The binder, an antibody Fv, covers a mostly helical face of an ArnR1-like winged helix-turn-helix domain-containing protein from Enterobacteriaceae, along with the strands and loops beside that face. Every structure and outcome here is a computed prediction, and nothing comes from a binding experiment.

Target sequence: MATCSINPYHGIADESKRDAIVKILALLNEEEQPESALIKHSGAGSRSEHILGELRMFGLIQPSVRDGYFALTDRGAYALNEMK

Starting design: VH: QVQLVQSGAEVKKPGSSVKVSCKASGGTFSNYVISWVRQAPGQGLEWMGGIFSKYGVANYAQKFQGRVTITADESTSTAYMELSSLRSEDTAVYYCARAQESDYNALSFFDVWGQGTLVTVSS VL: AIRMTQSPSSVSASVGDRVTITCRASQGIDKYLAWYQQKPGRAPKLLISTASTLQSGVPSRFSGGGSGRGFTLTISSLQLEDFATYYCQQYKYGLSTFGQGTKVEIK

Modelled complex:
């Protein structure tokens, strides 16, 4: 239990935010994506950019070597498995 | 070249608040994560929190949660740190520092630092 | 929060000495570690990122190593301008923690 904080969204009560996070992480689990695709497919409308900012700040996603694209981190993969 | 210029020194009374500014020049401000790090006299460095201005997302060290607010104004390329309910142990030099987007985390290592702002809290 | 413990707290050394500073993390941080140099009255200066990546303009006598929980900063031949305080910083998990510092003093 010492590593429960690995997923900063553990036990999140906001269902729509939780669903948006899962959609973004699942897309990146398939392949790297540009930011615009993550915003478009998150299902969170105006909340999408703030949610992306949290995912980046908390280290669940990171910039890829491909300019403008993002990749899933190992922390992000763990969070996806816990939340889906 | 990116530079960070901070507001001047302040003398404050216990129980009051202080707001320190950090103006960035050079580069694209929205791509910066601006962090705040303080250093009490003769002591080490202490990370307080940071803001990813592009997204308006801030994160704080647990010690400062509830007392510190970090904001950014993209139109002026300026970040702010406000610390409330000041005590004498808050006497320190307060630095802003840039953590550029990296391959690892948005909040990463600090490659550019402001000059520091001395905040003295005394009765 | 991840605690960072530096050792030694201080070291007295002469120009030309080899100096090694150790930083240990309370849990694994992979290579998410940076080293800073700070001189009195000055802001810290980044020396090394990602445990071992030397920053542009930093002399090659500085090197970093380690991963996981144990990290080192080495100055292979100490110069007069290297007398300063050195800090490590972990930046895994979107939070940051500094070690308490190591002061390198002239003997």

Binder residues carry the prefix HC (heavy chain) or LC (light chain), and residues without a prefix belong to the target. Numbering runs sequentially along each chain and follows no antibody scheme.

The site centers on the helix running from E49 to F58, with E35 and R75 nearby. In the starting model, CDR-H2 lies along this helix, CDR-H1 meets M57, CDR-H3 meets R56 and M57, and CDR-L3 reaches R75. Each step edits the reference, meaning the best design so far, and is compared with it. The first reference is the starting design.

## Step 1: HC D103T

HC D103T replaces a CDR-H3 aspartate that only grazes P63. The variant scores above the starting design and becomes the reference.

The threonine makes similarly light contact, now with Q62. Elsewhere, HC N31 gains a hydrogen bond to R56, while LC Y93 loses its backbone hydrogen bond to R75. A small neutral residue may let the loop settle differently, since the threonine itself contributes little contact.

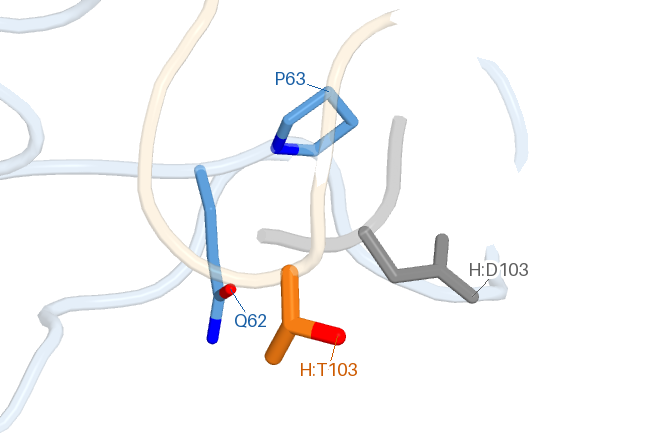
HC D103T beside Q62 and P63, with the old side chain in gray, the new one in orange and target residues in blue. Here and below, any dashes link polar atoms that lie close in one sampled model; only those that persist from model to model count as bonds in the text.

## Step 2: HC Y55K

HC Y55 in CDR-H2 hydrogen-bonds to E35 and R56, and lies against both as well as E49, L52 and G53. With HC Y55K, the design scores far below the reference.

No reliable binding mode is predicted. Lysine could in principle pair with the glutamates, but it lacks the flat ring and hydroxyl that probably suit this spot, and it would bring positive charge near R56.

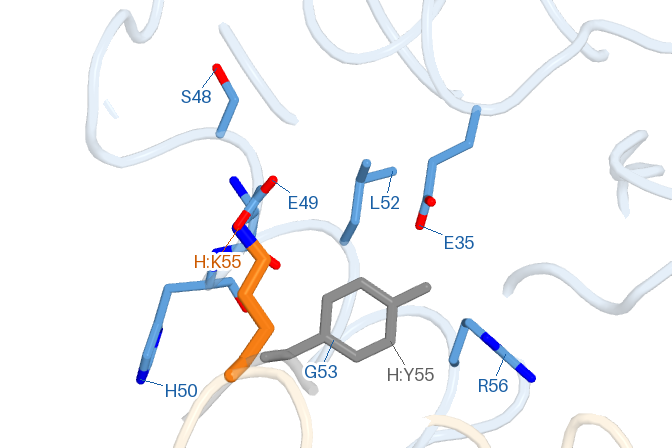
HC Y55K overlaid on the reference pose, with E35, E49, L52, G53 and R56 among the target residues shown.

## Step 3: HC V33L

HC V33L lengthens a CDR-H1 side chain that rests on M57. The result falls far below the reference.

Although larger, the leucine hardly reaches M57. HC N59 now contacts M57 and HC Y104 contacts Q62, but HC A106 loses a backbone hydrogen bond with R56. HC K54 also moves away from the like charge of R56, which evidently does not compensate. The extra bulk seems to shift the surrounding loops.

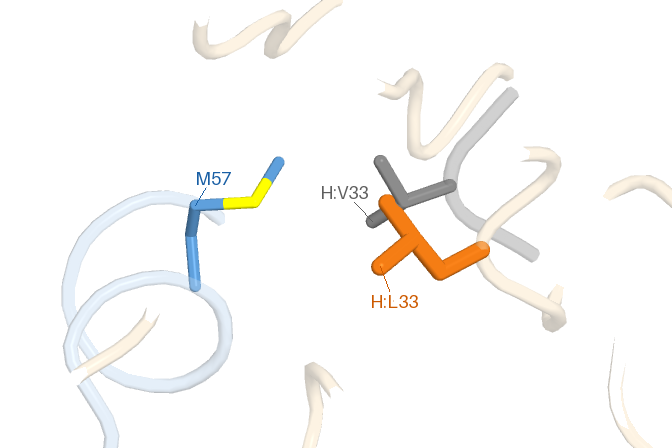
HC V33L next to M57.

## Step 4: HC T103Q

HC T103Q puts a longer polar side chain where threonine brushes Q62. This scores below the reference, so the threonine stays.

The glutamine only skims P63, much as the original aspartate does. Such faint contacts do not explain the preference, which may instead reflect how a β-branched residue shapes the loop.

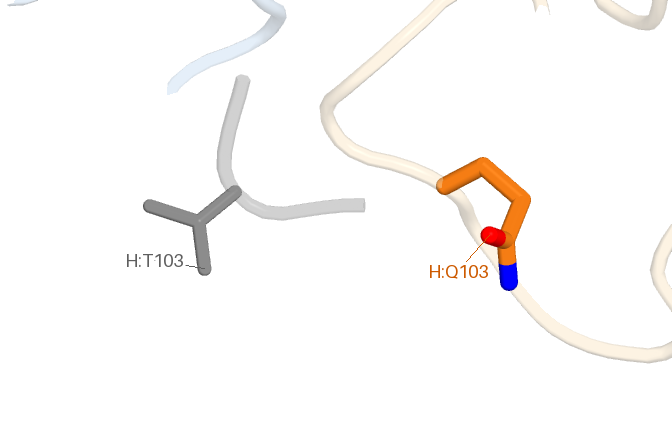
HC T103Q with the old binder overlaid on the new pose, and no target residue near enough to draw.

## Step 5: HC V57F

HC V57 in CDR-H2 sits against H50, G53, E54 and M57. HC V57F scores above the reference, and the edit is carried forward.

The phenylalanine keeps these partners and extends to F58, which HC N59 also contacts in this model. Because G53 has no side chain, the helix offers a shallow, open patch here, and a broad ring plausibly covers it better than valine does.

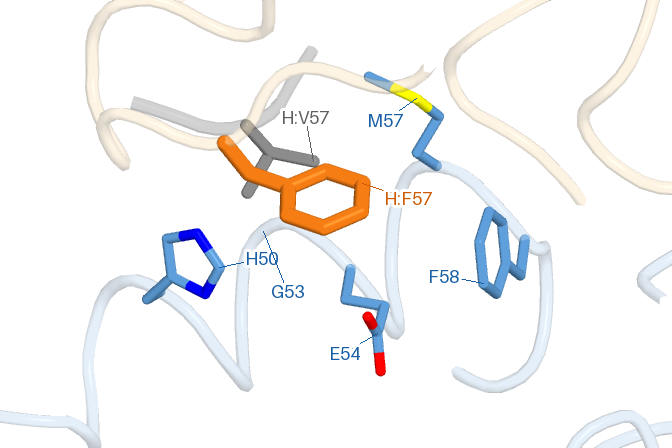
HC V57F with H50, G53, E54, M57 and F58.

## Step 6: HC F57A/S102A/Y104P/L107I

This step applies HC F57A/S102A/Y104P/L107I. In the reference, HC F57 covers the helix from H50 to F58 and HC L107 leans on M57. HC Y104 lightly touches G59, I61, Q62 and T73, and HC S102 has no lasting contact. Together, the edits score far below the reference.

HC A57 reaches only G53 and E54, HC P104 grazes I61 and Q62, HC I107 still meets M57, and HC A102 stays clear of the target. HC F52 and HC A106 gain contact with M57, and LC Y93 recovers its bond to R75. However, R56 loses its hydrogen bonds from HC N31 and HC Y55. Those losses and the reduced helix coverage probably matter, but this step cannot separate the edits.

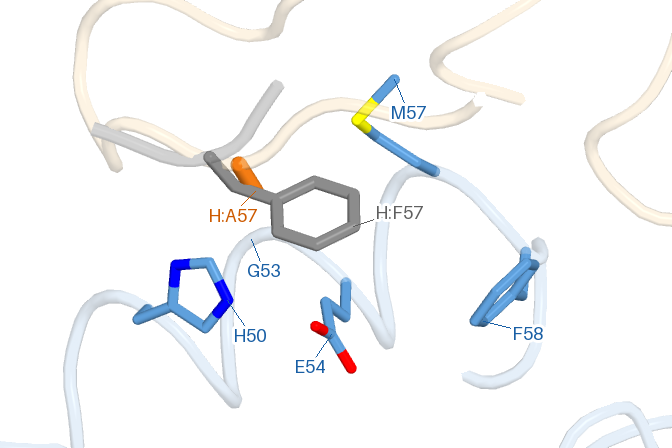
HC F57A with H50, G53, E54, M57 and F58.

## Step 7: HC V33F/N105W and LC Y93W/G94I

HC V33F/N105W and LC Y93W/G94I each enlarge a side chain. HC V33 contacts M57 and LC Y93 contacts C4 and R75, while HC N105 skims R56 through G59 and LC G94 skims M57 and F58. The combination lands far below the reference.

The prediction gives no dependable complex. Crowding around M57 is a reasonable guess, in line with step 3, though no single edit can be blamed.

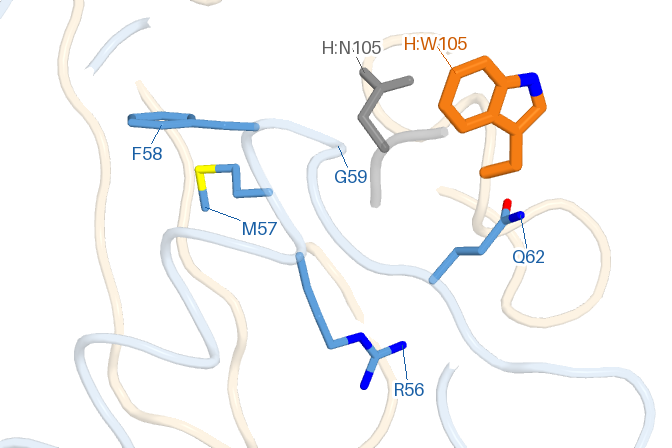
HC N105W overlaid on the reference pose, with R56, M57, F58, G59 and Q62.

## Step 8: HC G50A

HC G50A adds a methyl group to a CDR-H2 glycine at the fringe of M57. It scores below the reference.

The alanine has no firmer contact with M57, while HC V33 loses its packing there and HC N31 loses its hydrogen bond to R56. Even a methyl may be enough to nudge the neighboring CDR-H1 out of place.

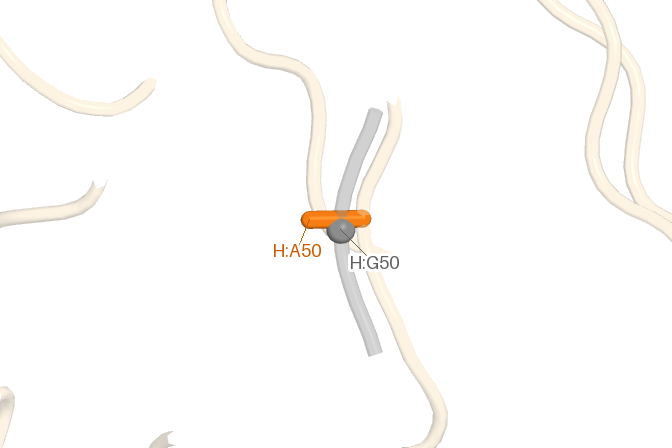
HC G50A, with no target residue near enough to draw.

## Step 9: HC A106D

HC A106 in CDR-H3 presses against R56, and their backbones share a hydrogen bond. HC A106D scores far below the reference.

The variant has no convincing predicted pose. An aspartate near an arginine suggests a salt bridge, but such a close backbone approach probably leaves little room for a carboxylate or the water around it.

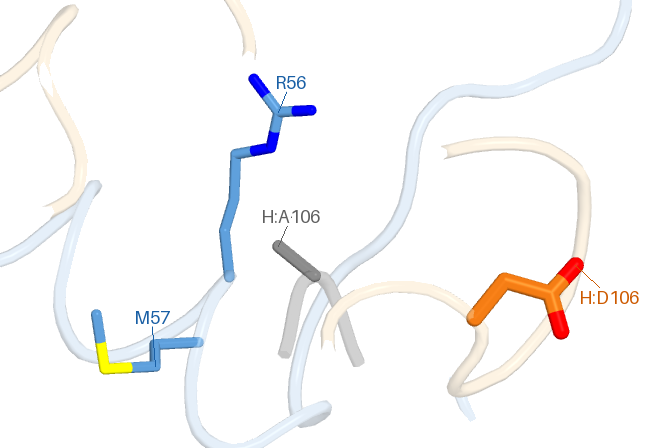
HC A106D overlaid on the reference pose, with R56 and M57.

## Step 10: HC G50E/F52R/N59S/T103S

The edits are HC G50E/F52R/N59S/T103S. Beforehand, HC F52 lies on R56 and HC N59 on F58, while HC G50 and HC T103 have only marginal contact with M57 and Q62, respectively. This set scores far below the reference.

Its placement on the target is uncertain. An arginine facing R56 could be repelled, and a glutamate might not fit where even alanine is unfavorable. Neither explanation is tested alone here.

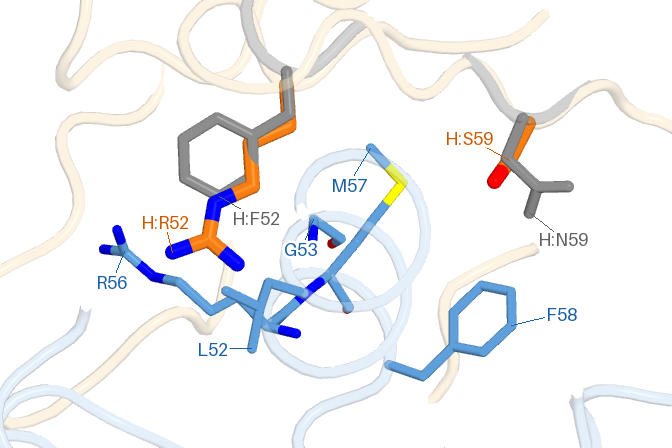
HC F52R/N59S overlaid on the reference pose, with L52, G53, R56, M57 and F58.

## Step 11: HC F57L

HC F57L swaps the ring that covers H50, G53, E54, M57 and F58 for an aliphatic side chain. The design comes in far below the reference.

No trustworthy pose emerges, so hydrophobicity alone appears insufficient. Size is not the whole answer either, since the smaller valine supports a predicted complex. Leucine's branched tip may sit poorly on this shallow patch.

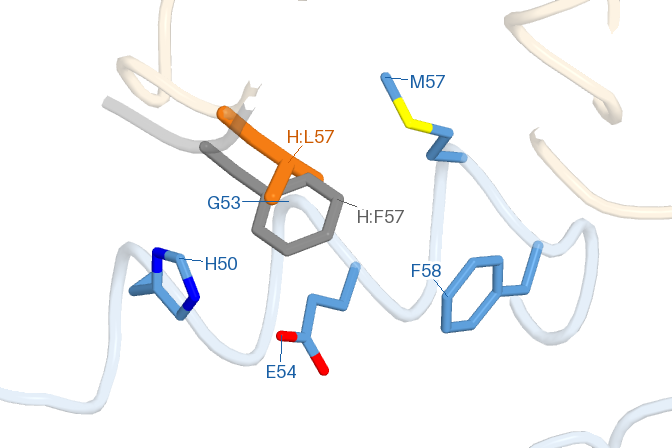
HC F57L with H50, G53, E54, M57 and F58.

## Step 12: HC N31M/N59G/L107Y and LC Y93L

HC N31M/N59G/L107Y is combined with LC Y93L. Of the old residues, HC N31 hydrogen-bonds to R56, HC N59 contacts F58, HC L107 contacts M57, and LC Y93 contacts C4 and R75. The variant scores far below the reference.

The modeled complex is too uncertain to read contacts from. Methionine cannot reproduce the asparagine's hydrogen bond, glycine removes a side chain from F58, and tyrosine adds bulk near M57. Any of these, or the LC edit, could contribute.

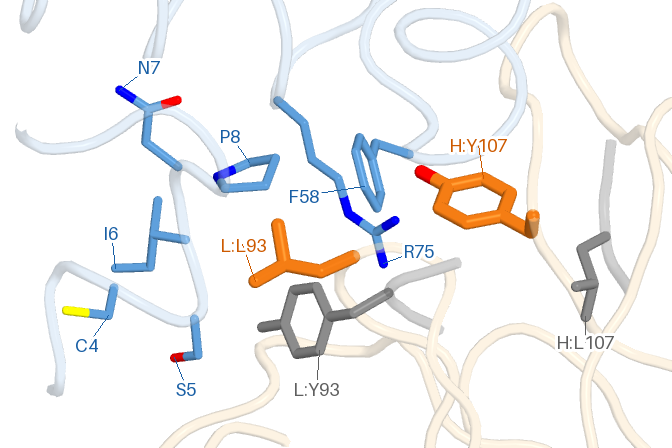
LC Y93L and HC L107Y with C4 through P8, F58 and R75.

## Step 13: HC G50S/F57L and LC Y93W/G94N

This step pairs HC G50S/F57L with LC Y93W/G94N. HC F57 spans the helix and LC Y93 rests on C4 and R75. Both glycines brush M57, and LC G94 also brushes F58. The design scores far below the reference.

Again, no clear pose is predicted. HC F57L does the same by itself in step 11, so this result says little about the other edits.

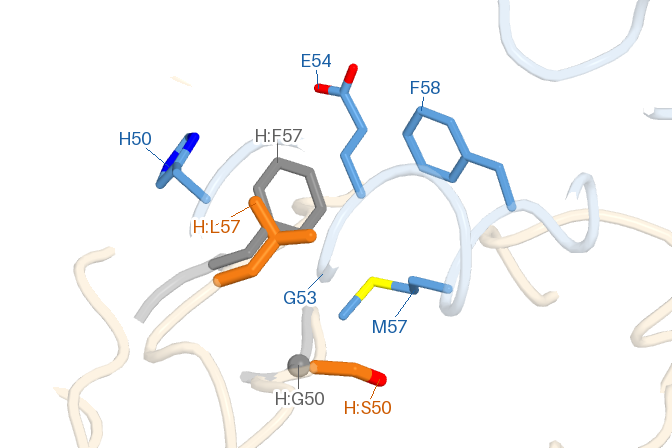
HC G50S/F57L overlaid on the reference pose, with H50, G53, E54, M57 and F58.

## Step 14: HC L107I

HC L107I exchanges the CDR-H3 leucine lying against M57 for its isomer. The outcome is below the reference.

The isoleucine makes only glancing contact with M57. Branching closer to the backbone probably leaves less bulk at the tip, where the methionine sits. The contact does survive in step 6, so the fit also seems to depend on the neighbors.

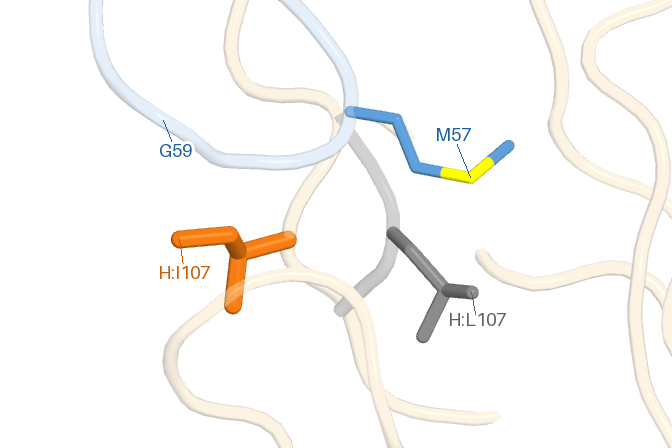
HC L107I with M57 and G59.

## Step 15: HC F57A

HC F57A, this time alone, removes the ring that contacts H50, G53, E54, M57 and F58. It scores below the reference.

The alanine touches only G53, and HC F52 picks up contact with M57. Lost coverage likely explains the decline. The drop is smaller than with leucine, which suggests that underfilling this patch costs less than filling it with an ill-fitting shape.

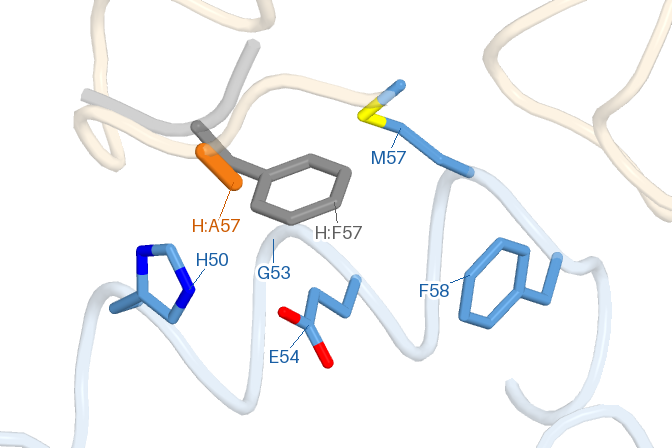
The single edit HC F57A with H50, G53, E54, M57 and F58.

## Step 16: HC G56D/Y104G and LC G28Q/Y93P

HC G56D/Y104G comes together with LC G28Q/Y93P. HC G56 grazes H50, and HC Y104 grazes G59, I61, Q62 and T73. LC Y93 contacts C4 and R75, while LC G28 in CDR-L1 has no consistent partner. The variant scores above the reference and replaces it, with all of its edits kept.

HC D56 makes a backbone hydrogen bond to H50, and HC G104 makes one to Q62. LC P93 sits against F58, G59 and R75, and its neighbor LC G94 gains a backbone-to-backbone hydrogen bond with M57. LC Q28 remains out of contact. Replacing the tyrosines with compact residues may let the loops approach more closely, but the gain can only be assigned to the set.

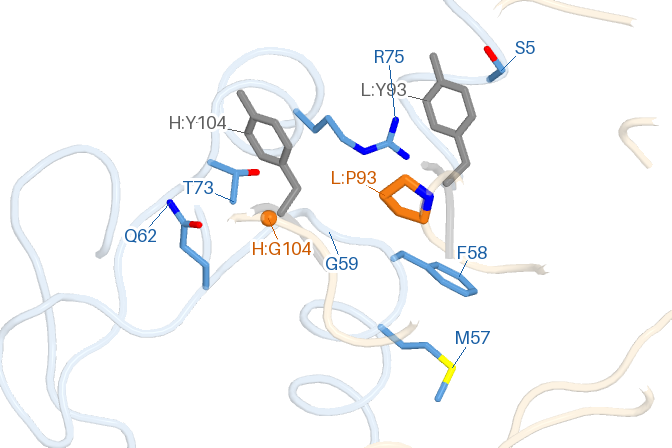
LC Y93P and HC Y104G with S5, M57, F58, G59, Q62, T73 and R75.

## Step 17: HC E101L

In the current reference, HC E101 in CDR-H3 forms a salt bridge with R56 and lies against P63. HC E101L scores far below it.

The leucine scarcely touches R56, and HC L107 loses its packing on M57. The charge pair probably both holds the arginine and helps position the loop, which a nonpolar residue of similar size cannot do.

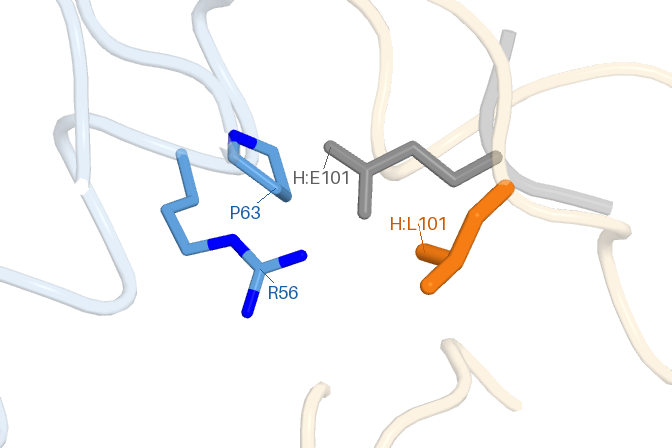
HC E101L with R56 and P63.

## Step 18: HC Y55G

HC Y55G removes the side chain that hydrogen-bonds to E35 and R56 and also contacts E49, L52 and G53. The design scores far below the reference.

As with lysine in step 2, no credible pose is predicted. Glycine adds no charge, so the loss of the tyrosine itself is the simplest explanation for both results.

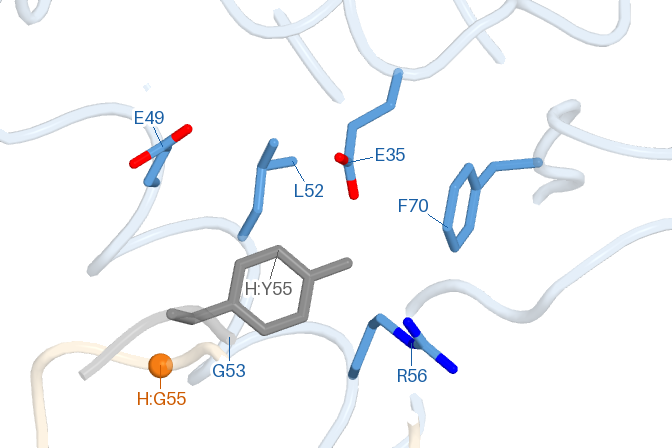
HC Y55G overlaid on the reference pose, with E35, E49, L52, G53, R56 and F70.

## The best design and what the target favors

The best design is the one from step 16, carrying HC G56D/V57F/D103T/Y104G and LC G28Q/Y93P. It scores far above the starting design, and its interface is predicted with confidence.

Final design: VH: QVQLVQSGAEVKKPGSSVKVSCKASGGTFSNYVISWVRQAPGQGLEWMGGIFSKYDFANYAQKFQGRVTITADESTSTAYMELSSLRSEDTAVYYCARAQESTGNALSFFDVWGQGTLVTVSS VL: AIRMTQSPSSVSASVGDRVTITCRASQQIDKYLAWYQQKPGRAPKLLISTASTLQSGVPSRFSGGGSGRGFTLTISSLQLEDFATYYCQQYKPGLSTFGQGTKVEIK

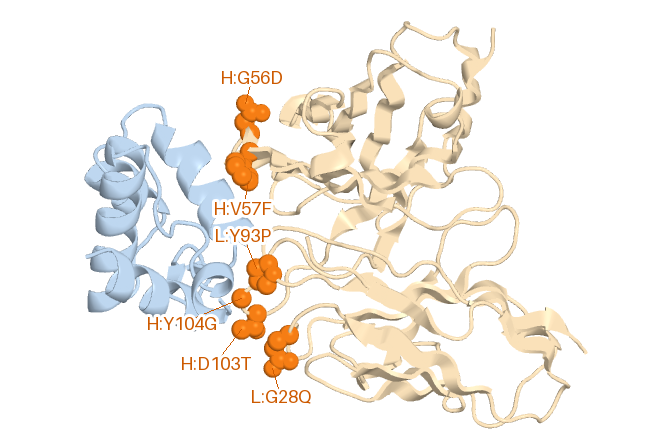
The whole final complex, with the target in pale blue, the binder in pale orange and the side chains that differ from the start as orange spheres.

The predictions favor a binder built around R56, M57 and the helix leading up to them. Along the helix, they favor aromatic rings: tyrosine at HC 55, whose hydroxyl can hydrogen-bond near E35 and R56, and phenylalanine at HC 57 over G53. R56 is best served by the glutamate at HC 101 and a small, uncharged alanine at HC 106. HC F52 packing and the HC N31 hydrogen bond complete its surroundings, and HC K54 pairs with E35, though none of these is tested alone.

Around M57, the models prefer closely fitted nonpolar residues, namely valine at HC 33 and leucine at HC 107, with glycine leaving room at HC 50. At the rim, threonine does best at HC 103, and the combination of HC D56, HC G104, LC Q28 and LC P93 is favored as a set that brings new backbone hydrogen bonds.

The edits to avoid, on these predictions, are those that add bulk at HC 33 or HC 50, put an acid at HC 106, remove the charge at HC 101, or give up either ring on the helix. Swaps that look conservative also need checking, because valine, leucine and isoleucine are not interchangeable on this modeled surface.